Student: The target is a BON domain-containing protein from Catenulispora subtropica: LFTRPDAEIRTEILDDVLLRTLWIDPREMDVSVADGVVRMRGTVEARSVAELVERVVRVTDGVVDVVNELGYERDDTGDKPSPGPLHGVFGHRRPPGV

The starting binder is this nanobody: QVQLVESGGGLVQTGDSLRLSCAASGRLSGIYNLGWFRQAPGKERELVAAIYVRSDKTYYADFAKGRFTISRDNAKNMLYLRMSSLKPEDTAVYYCAALGLDSSSSSYSLQHYWGQGTQVTVSS

Backbone model:
Amino acid sequence: LFTRPDAEIRTEILDDVLLRTLWIDPREMDVSVADGVVRMRGTVEARSVAELVERVVRVTDGVVDVVNELGYERDDTGDKPSPGPLHGVFGHRRPPGV
Amino acid sequence: QVQLVESGGGLVQTGDSLRLSCAASGRLSGIYNLGWFRQAPGKERELVAAIYVRSDKTYYADFAKGRFTISRDNAKNMLYLRMSSLKPEDTAVYYCAALGLDSSSSSYSLQHYWGQGTQVTVSS
Repeated sequence: LFTRPDAEIRTEILDDVLLRTLWIDPREMDVSVADGVVRMRGTVEARSVAELVERVVRVTDGVVDVVNELGYERDDTGDKPSPGPLHGVFGHRRPPGV
Repeated sequence: QVQLVESGGGLVQTGDSLRLSCAASGRLSGIYNLGWFRQAPGKERELVAAIYVRSDKTYYADFAKGRFTISRDNAKNMLYLRMSSLKPEDTAVYYCAALGLDSSSSSYSLQHYWGQGTQVTVSS
């Protein structure tokens, strides 16, 4: 049985997901990976960002589960519908209604 | 659906300052990050600076701290990068970029939008 090493998963989350894809400074967040379970701690600017980070991390290859302990400075989600699953490699499909 | 147009690049001398501008148009309501990236010949594109639209909190790469300033004008839909104390290693194509969520349905898509780039060349 082959599994992705936790260190590889962590590096992809820091470099590819947070920095390159989401433009979030990885140094402002604690990310740990154990047996494919990703734990995230820290504070982000808004609740929508915290939720977006979790959704993108959850679809990263090798991730089994996410424990999202991110805090946020403001709750900006009050008027929006709950989002569905995030599309892979990000933005691949057009939303309905366009 | 978002269009980004950079301007302000050019040839300058070491130590000079230069301000890049980026005009944004189209469907801007879903944009939550704006940023500048650069790509030097033979190198990967790298993040220079970003600004979070809702909080105005900024991020700077280490090479940019203390020399570059990102800012924006919401009324004009403009993003700026003021670069000072320029060095030859700052020579690159600079790209304006936007990160958006399309939330027009019960699911959403993450979208990256890029300008065409503007060349900055810093001579010794």

All structures and binding outcomes here are computed predictions, not measurements.

Numbering each chain sequentially, what comes of glutamine in place of the binder's Ser109, in CDR3?

Tutor: The starting nanobody has no reliable placement on the target, so Ser109 has no assignable partner. Predicted affinity stays about level and the placement is still uncertain. The start remains the parent sequence, the best design so far.

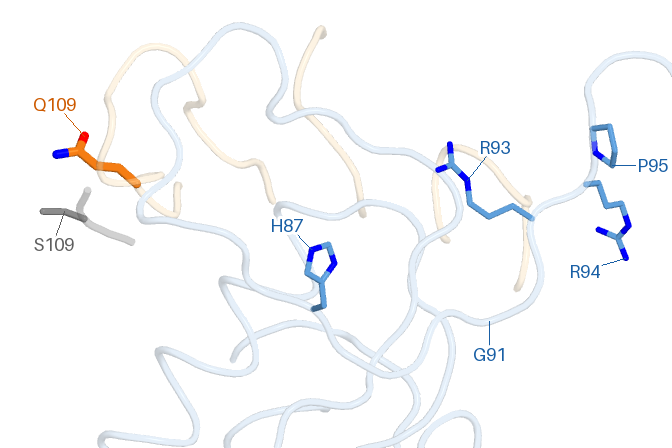
Glutamine (orange) in place of Ser109 (gray), with target His87, Gly91, Arg93, Arg94 and Pro95 in blue. Throughout, dashed lines are the polar contacts of just the one model drawn; the description keeps to bonds found in a majority of the models.

Student: And glycine in place of Ser106, in the same loop?

Tutor: That serine has no known partner either. Predicted affinity hardly moves and no clear pose emerges, so the swap is dropped.

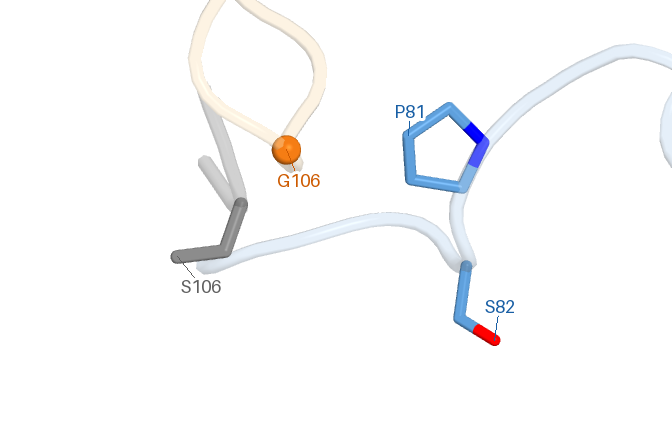
Glycine in place of Ser106, with target Pro81 and Ser82.

Student: What about aspartate in place of Ser103, also in CDR3?

Tutor: Again there are no dependable contacts to start from. The mutant is predicted to bind much like the parent sequence, which stays. The negative charge leaves the pose unsettled.

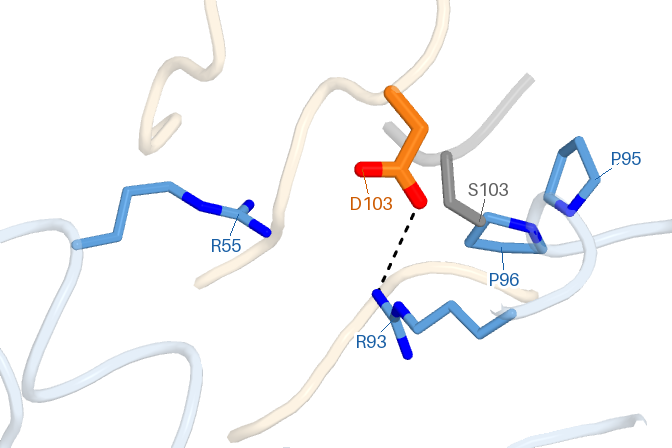
Aspartate in place of Ser103, with target Arg55, Arg93, Pro95 and Pro96.

Student: Glycine in place of Ser104?

Tutor: This CDR3 serine also lacks a defined partner. Predicted affinity is essentially unchanged, the pose is still doubtful, and the serine stays.

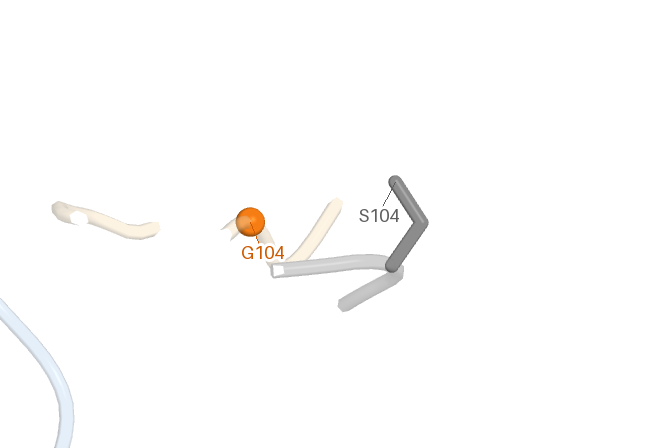
Glycine in place of Ser104, with no target residue near enough to show.

Student: Suppose CDR3 has tyrosine in place of Ala98 and methionine in place of Ser106.

Tutor: Neither original residue can be located against the target. Predicted affinity falls, and the pair is discarded. With the mutant's pose uncertain too, contacts offer no explanation.

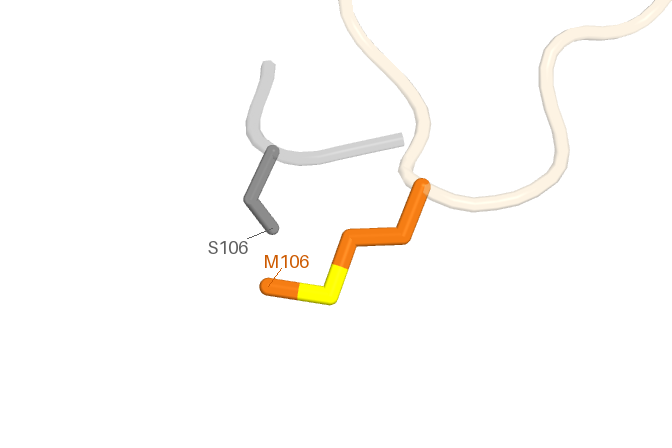
Methionine in place of Ser106, with no target residue within drawing distance.

Student: What does tyrosine in place of Ser105 do?

Tutor: Ser105 is another CDR3 residue without a clear partner. Predicted affinity holds steady, and the aromatic ring brings no definite pose. The swap is left out.

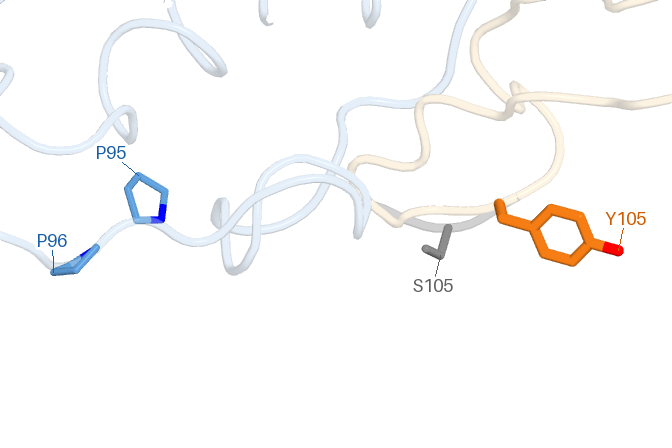
Tyrosine in place of Ser105, with target Pro95 and Pro96.

Student: How about leucine in place of Ala97, asparagine in place of Ser105 and proline in place of Tyr108?

Tutor: These CDR3 residues have no established contacts. The mutant has lower predicted affinity and no trustworthy pose, so the parent sequence stands. Proline restricts a backbone and leucine needs more room than alanine, but no single swap can be blamed.

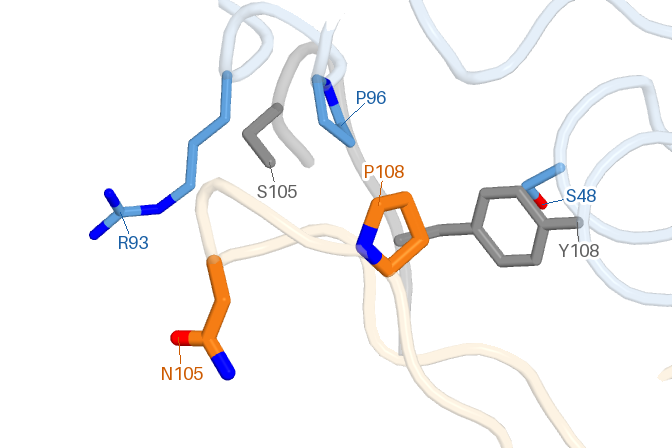
Proline in place of Tyr108 and asparagine in place of Ser105, with target Ser48, Arg93 and Pro96.

Student: And arginine in place of Asn33, in CDR1?

Tutor: What Asn33 touches is likewise unknown. Predicted affinity rises, and the nanobody now takes a definite pose. Arg33 hydrogen-bonds to the backbone of target Leu22 and lies against target Trp23. Arginine is long, with a flat tip that donates hydrogen bonds, so it can probably reach that backbone while covering the ring. This mutant becomes the parent sequence.

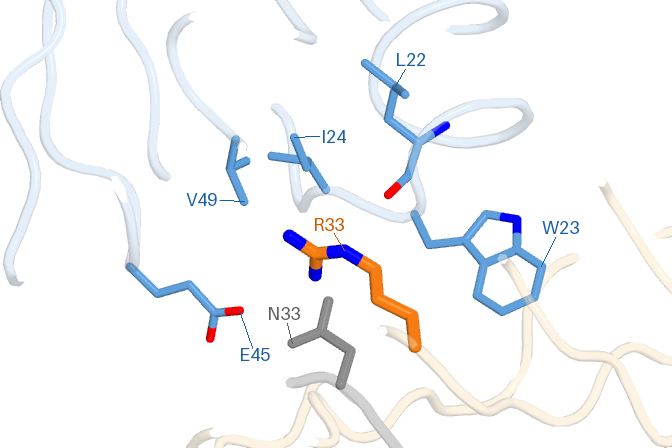
Arginine in place of Asn33, with target Leu22, Trp23, Ile24, Glu45 and Val49.

Student: What follows from asparagine in place of Ser55?

Tutor: Ser55, in CDR2, only grazes target Glu45. Predicted affinity rises sharply, and the swap is kept. Asn55 rests against Glu45 and hydrogen-bonds to target Glu73, so the longer amide seems to suit this acidic patch. The pose also shifts: binder Tyr108 gains a backbone-to-backbone hydrogen bond with target His87, while binder Leu101 eases off target Leu52. Some of the gain may come from that rearrangement.

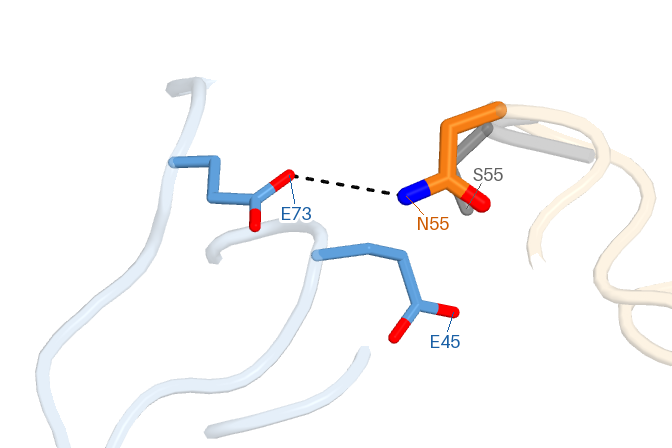
Asparagine in place of Ser55, with target Glu45 and Glu73.

Student: Alanine in place of Ser107?

Tutor: This CDR3 serine sits against target His87. There is no real change in predicted affinity, so the parent sequence is retained. Ala107 just brushes target Pro83. Elsewhere, binder Tyr52 loses its packing with target Glu45, and binder Asn55 its bond to target Glu73, which suggests that bond alone does not account for the earlier gain.

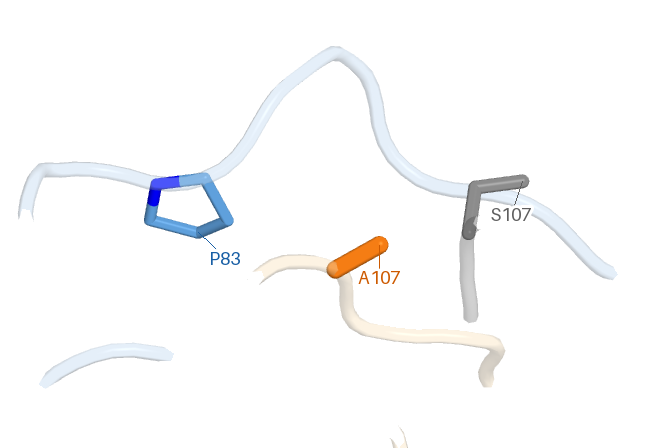
Alanine in place of Ser107, with target Pro83.

Student: What about tyrosine in place of Leu99 with methionine in place of Leu101?

Tutor: Both are in CDR3. Leu99 nestles against target Leu22 and Trp23, while Leu101 lightly contacts target Leu52 and Leu86. Predicted affinity falls steeply, the pose becomes unreliable, and both leucines stay. Tyrosine may be too bulky for the hydrophobic spot beside Trp23, though its effect cannot be separated from the methionine's.

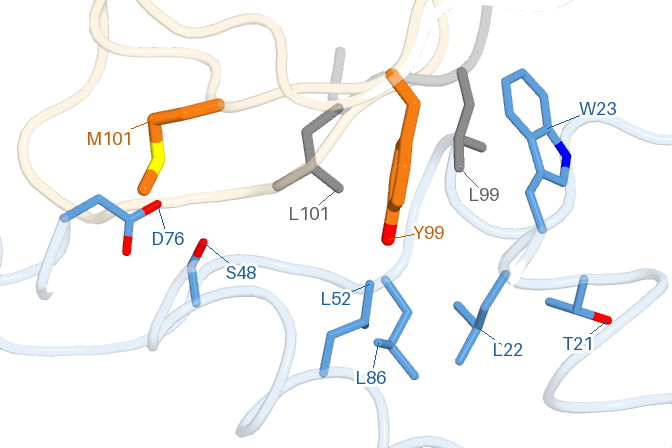
Tyrosine in place of Leu99 and methionine in place of Leu101, with target Thr21, Leu22, Trp23, Leu52 and Leu86.

Student: And phenylalanine in place of Leu34?

Tutor: Leu34, in CDR1, makes only marginal contact with target Trp23. This mutant's predicted affinity falls, so it is set aside. Phe34 engages Trp23 no better. Binder Arg33 gains a hydrogen bond to the Trp23 backbone, and binder Leu110 settles on target Leu22. However, binder Ala50 and Tyr52 lose their packing with target Trp23 and Glu45 respectively, and binder Tyr108 loses its bond to target His87. The larger ring probably acts indirectly, by nudging neighboring loops.

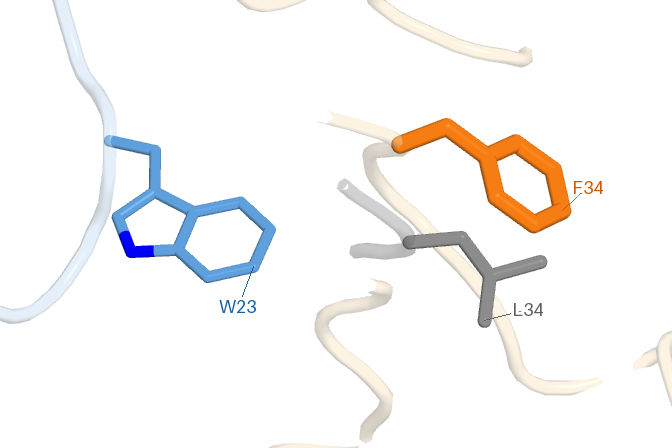
Phenylalanine in place of Leu34, with target Trp23.

Student: How does tyrosine in place of Gly35 fare alongside phenylalanine in place of Tyr108?

Tutor: Gly35, in CDR1, is just within reach of target Trp23. Tyr108, in CDR3, leans on target Pro83 and has that backbone bond with His87. The result is a large fall in predicted affinity, with no dependable pose, and neither swap is kept. Phenylalanine removes only a hydroxyl, whereas tyrosine at 35 adds a whole ring near Trp23. Crowding there is the likelier cause, but it is not isolated.

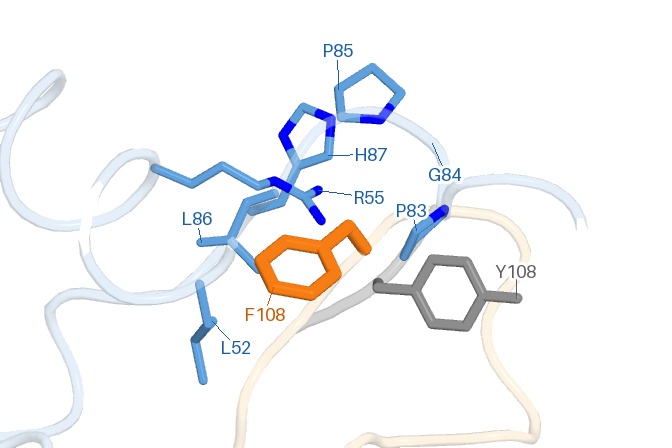
Phenylalanine in place of Tyr108, with target Leu52, Arg55 and Pro83 through His87.

Student: Suppose there is lysine in place of Arg33 and glycine in place of Leu99.

Tutor: In the parent sequence, Arg33 bonds to the backbone of target Leu22, covers Trp23 and forms a salt bridge with Glu45. Binder Leu99 presses on the same Leu22 and Trp23. Predicted affinity falls a long way, the binder loses its clear placement, and the pair is rejected. Lysine keeps the charge but lacks arginine's flat tip, and glycine removes a hydrophobic side chain entirely. Either could undo the fit around Trp23.

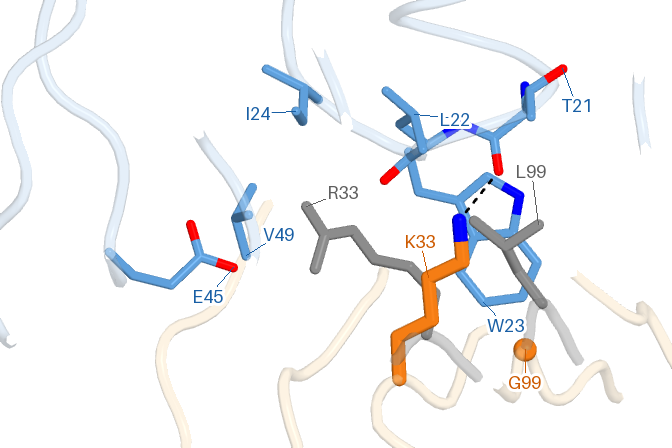
Lysine in place of Arg33 and glycine in place of Leu99, with target Thr21 through Ile24, Glu45 and Val49.

Student: What comes of isoleucine in place of Tyr52, isoleucine in place of Ser103 and glutamate in place of Ser107?

Tutor: Tyr52, in CDR2, hydrogen-bonds to the backbone of target Trp23 and lies against Glu45. In CDR3, Ser103 has no consistent partner and Ser107 meets target His87. Predicted affinity rises, and all three enter the parent sequence.

In a shifted pose, Ile52 still contacts Glu45, Ile103 fits against target Ser48 and Asp76, and Glu107 only skims target Arg55. Binder Arg33 moves its hydrogen bond from the Leu22 backbone to that of Trp23. Binder Leu101 regains target Leu52 and the backbone of binder Ser106 bonds to Arg55, while binder Tyr108 gives up its bond to His87. Fuller contact with the helix carrying Ser48, Leu52 and Arg55 plausibly helps, but the credit belongs to the set.

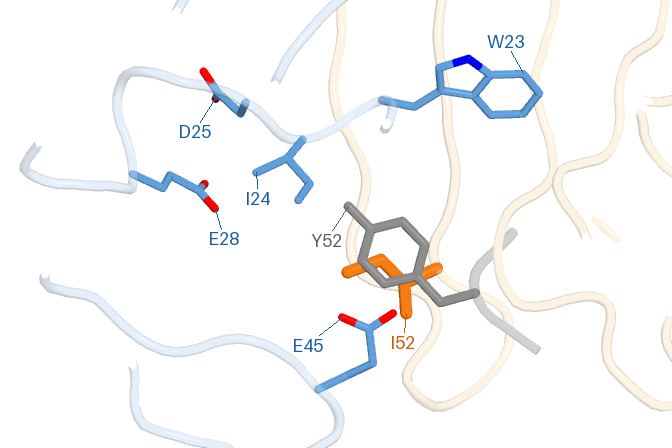
Isoleucine in place of Tyr52, with target Trp23, Ile24, Asp25, Glu28 and Glu45.

Student: And serine in place of Arg54 with methionine in place of Leu110?

Tutor: Arg54, in CDR2, lies against target Arg74, putting two positive charges close together. Leu110, in CDR3, has glancing contact with target Thr21, Leu22 and Leu52. Together the swaps raise predicted affinity and are carried forward. Ser54 makes only faint contact with target Glu45 and Arg74, Met110 packs against Thr21 and Leu52, and binder Tyr32 gains a hydrogen bond to target Asp76. Relief of repulsion and methionine's flexible reach could each contribute.

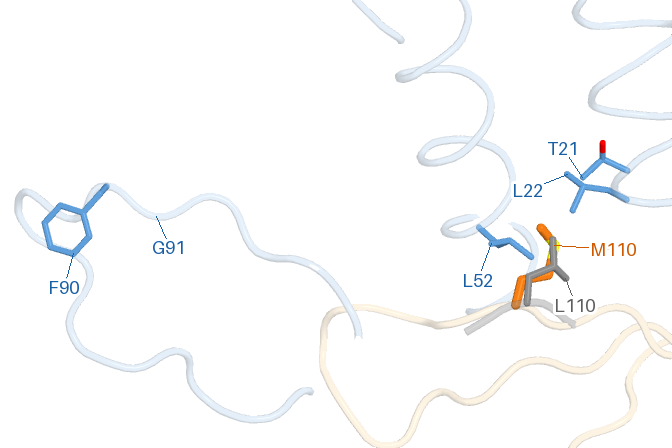
Methionine in place of Leu110, with target Thr21, Leu22, Leu52, Phe90 and Gly91.

Student: What about isoleucine in place of Tyr32 and tryptophan in place of Tyr59?

Tutor: Tyr32, in CDR1, hydrogen-bonds to target Ser48 and Asp76 and rests on Val49. Tyr59, in CDR2, sits against target Leu19 and Asp25. Predicted affinity rises, making this the parent sequence. Ile32 merely brushes target Glu45 and Val49. Trp59 spreads across target Leu19, Trp23, Ile24 and Asp25 and hydrogen-bonds to the Trp23 backbone. In the binder's framework, the Tyr60 backbone now bonds to target Arg27, and Trp114 meets target Trp23. The broader ring at 59 may outweigh the bonds lost at 32, although neither swap appears alone.

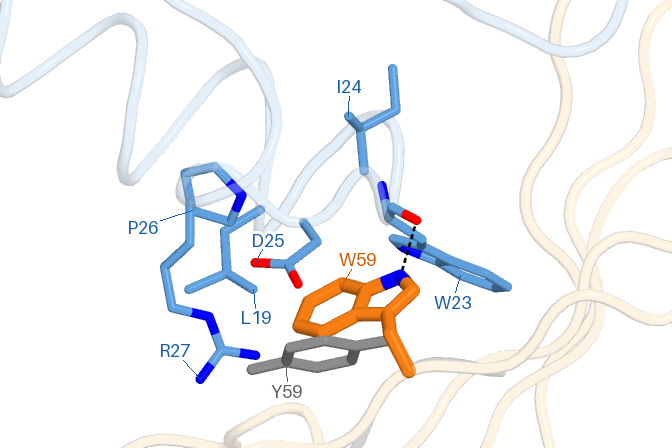
Tryptophan in place of Tyr59, with target Leu19 and Trp23 through Arg27.

Student: Which design is best overall?

Tutor: That last mutant, with a confidently modelled interface and predicted affinity far above the start: QVQLVESGGGLVQTGDSLRLSCAASGRLSGIIRLGWFRQAPGKERELVAAIIVSNDKTWYADFAKGRFTISRDNAKNMLYLRMSSLKPEDTAVYYCAALGLDISSSEYSMQHYWGQGTQVTVSS

It carries Ile32, Arg33, Ile52, Ser54, Asn55, Trp59, Ile103, Glu107 and Met110.

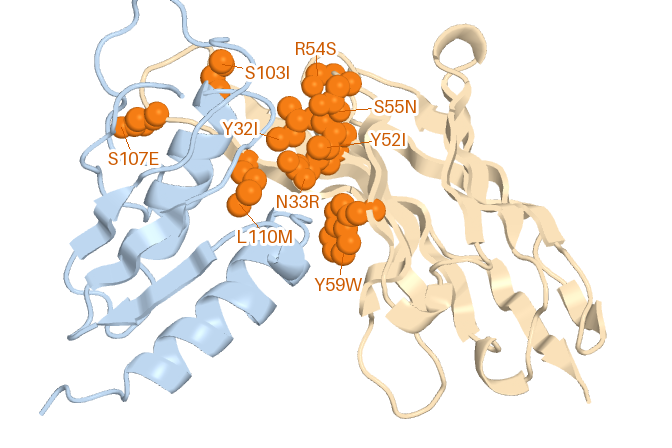
The final complex, with the target pale blue, the binder pale orange and side chains that differ from the start as orange spheres.

Student: So what does this target want from a binder?

Tutor: The predictions favor enclosing target Trp23. Binder Arg33 and Trp59 both pack against it and bond to its backbone, while binder Phe37, Leu47, Ala97, Leu99, His112 and Trp114 complete a largely hydrophobic pocket.

Around that core, they favor matched polar partners: arginine at 33 for target Glu45 and asparagine at 55 near target Glu73, the two swaps that help on their own. Binder Lys57 and Asp62 add salt bridges to target Glu28 and Arg27. In CDR3, hydrophobic side chains at 101, 103 and 110, together with Tyr108, cover the target helix around Ser48 and Leu52.

The predictions argue against added bulk at binder position 34. Less certainly, since these swaps come in pairs, they also disfavor a large ring at 35, tyrosine or glycine at 99, lysine at 33, and a positive charge at 54 beside target Arg74.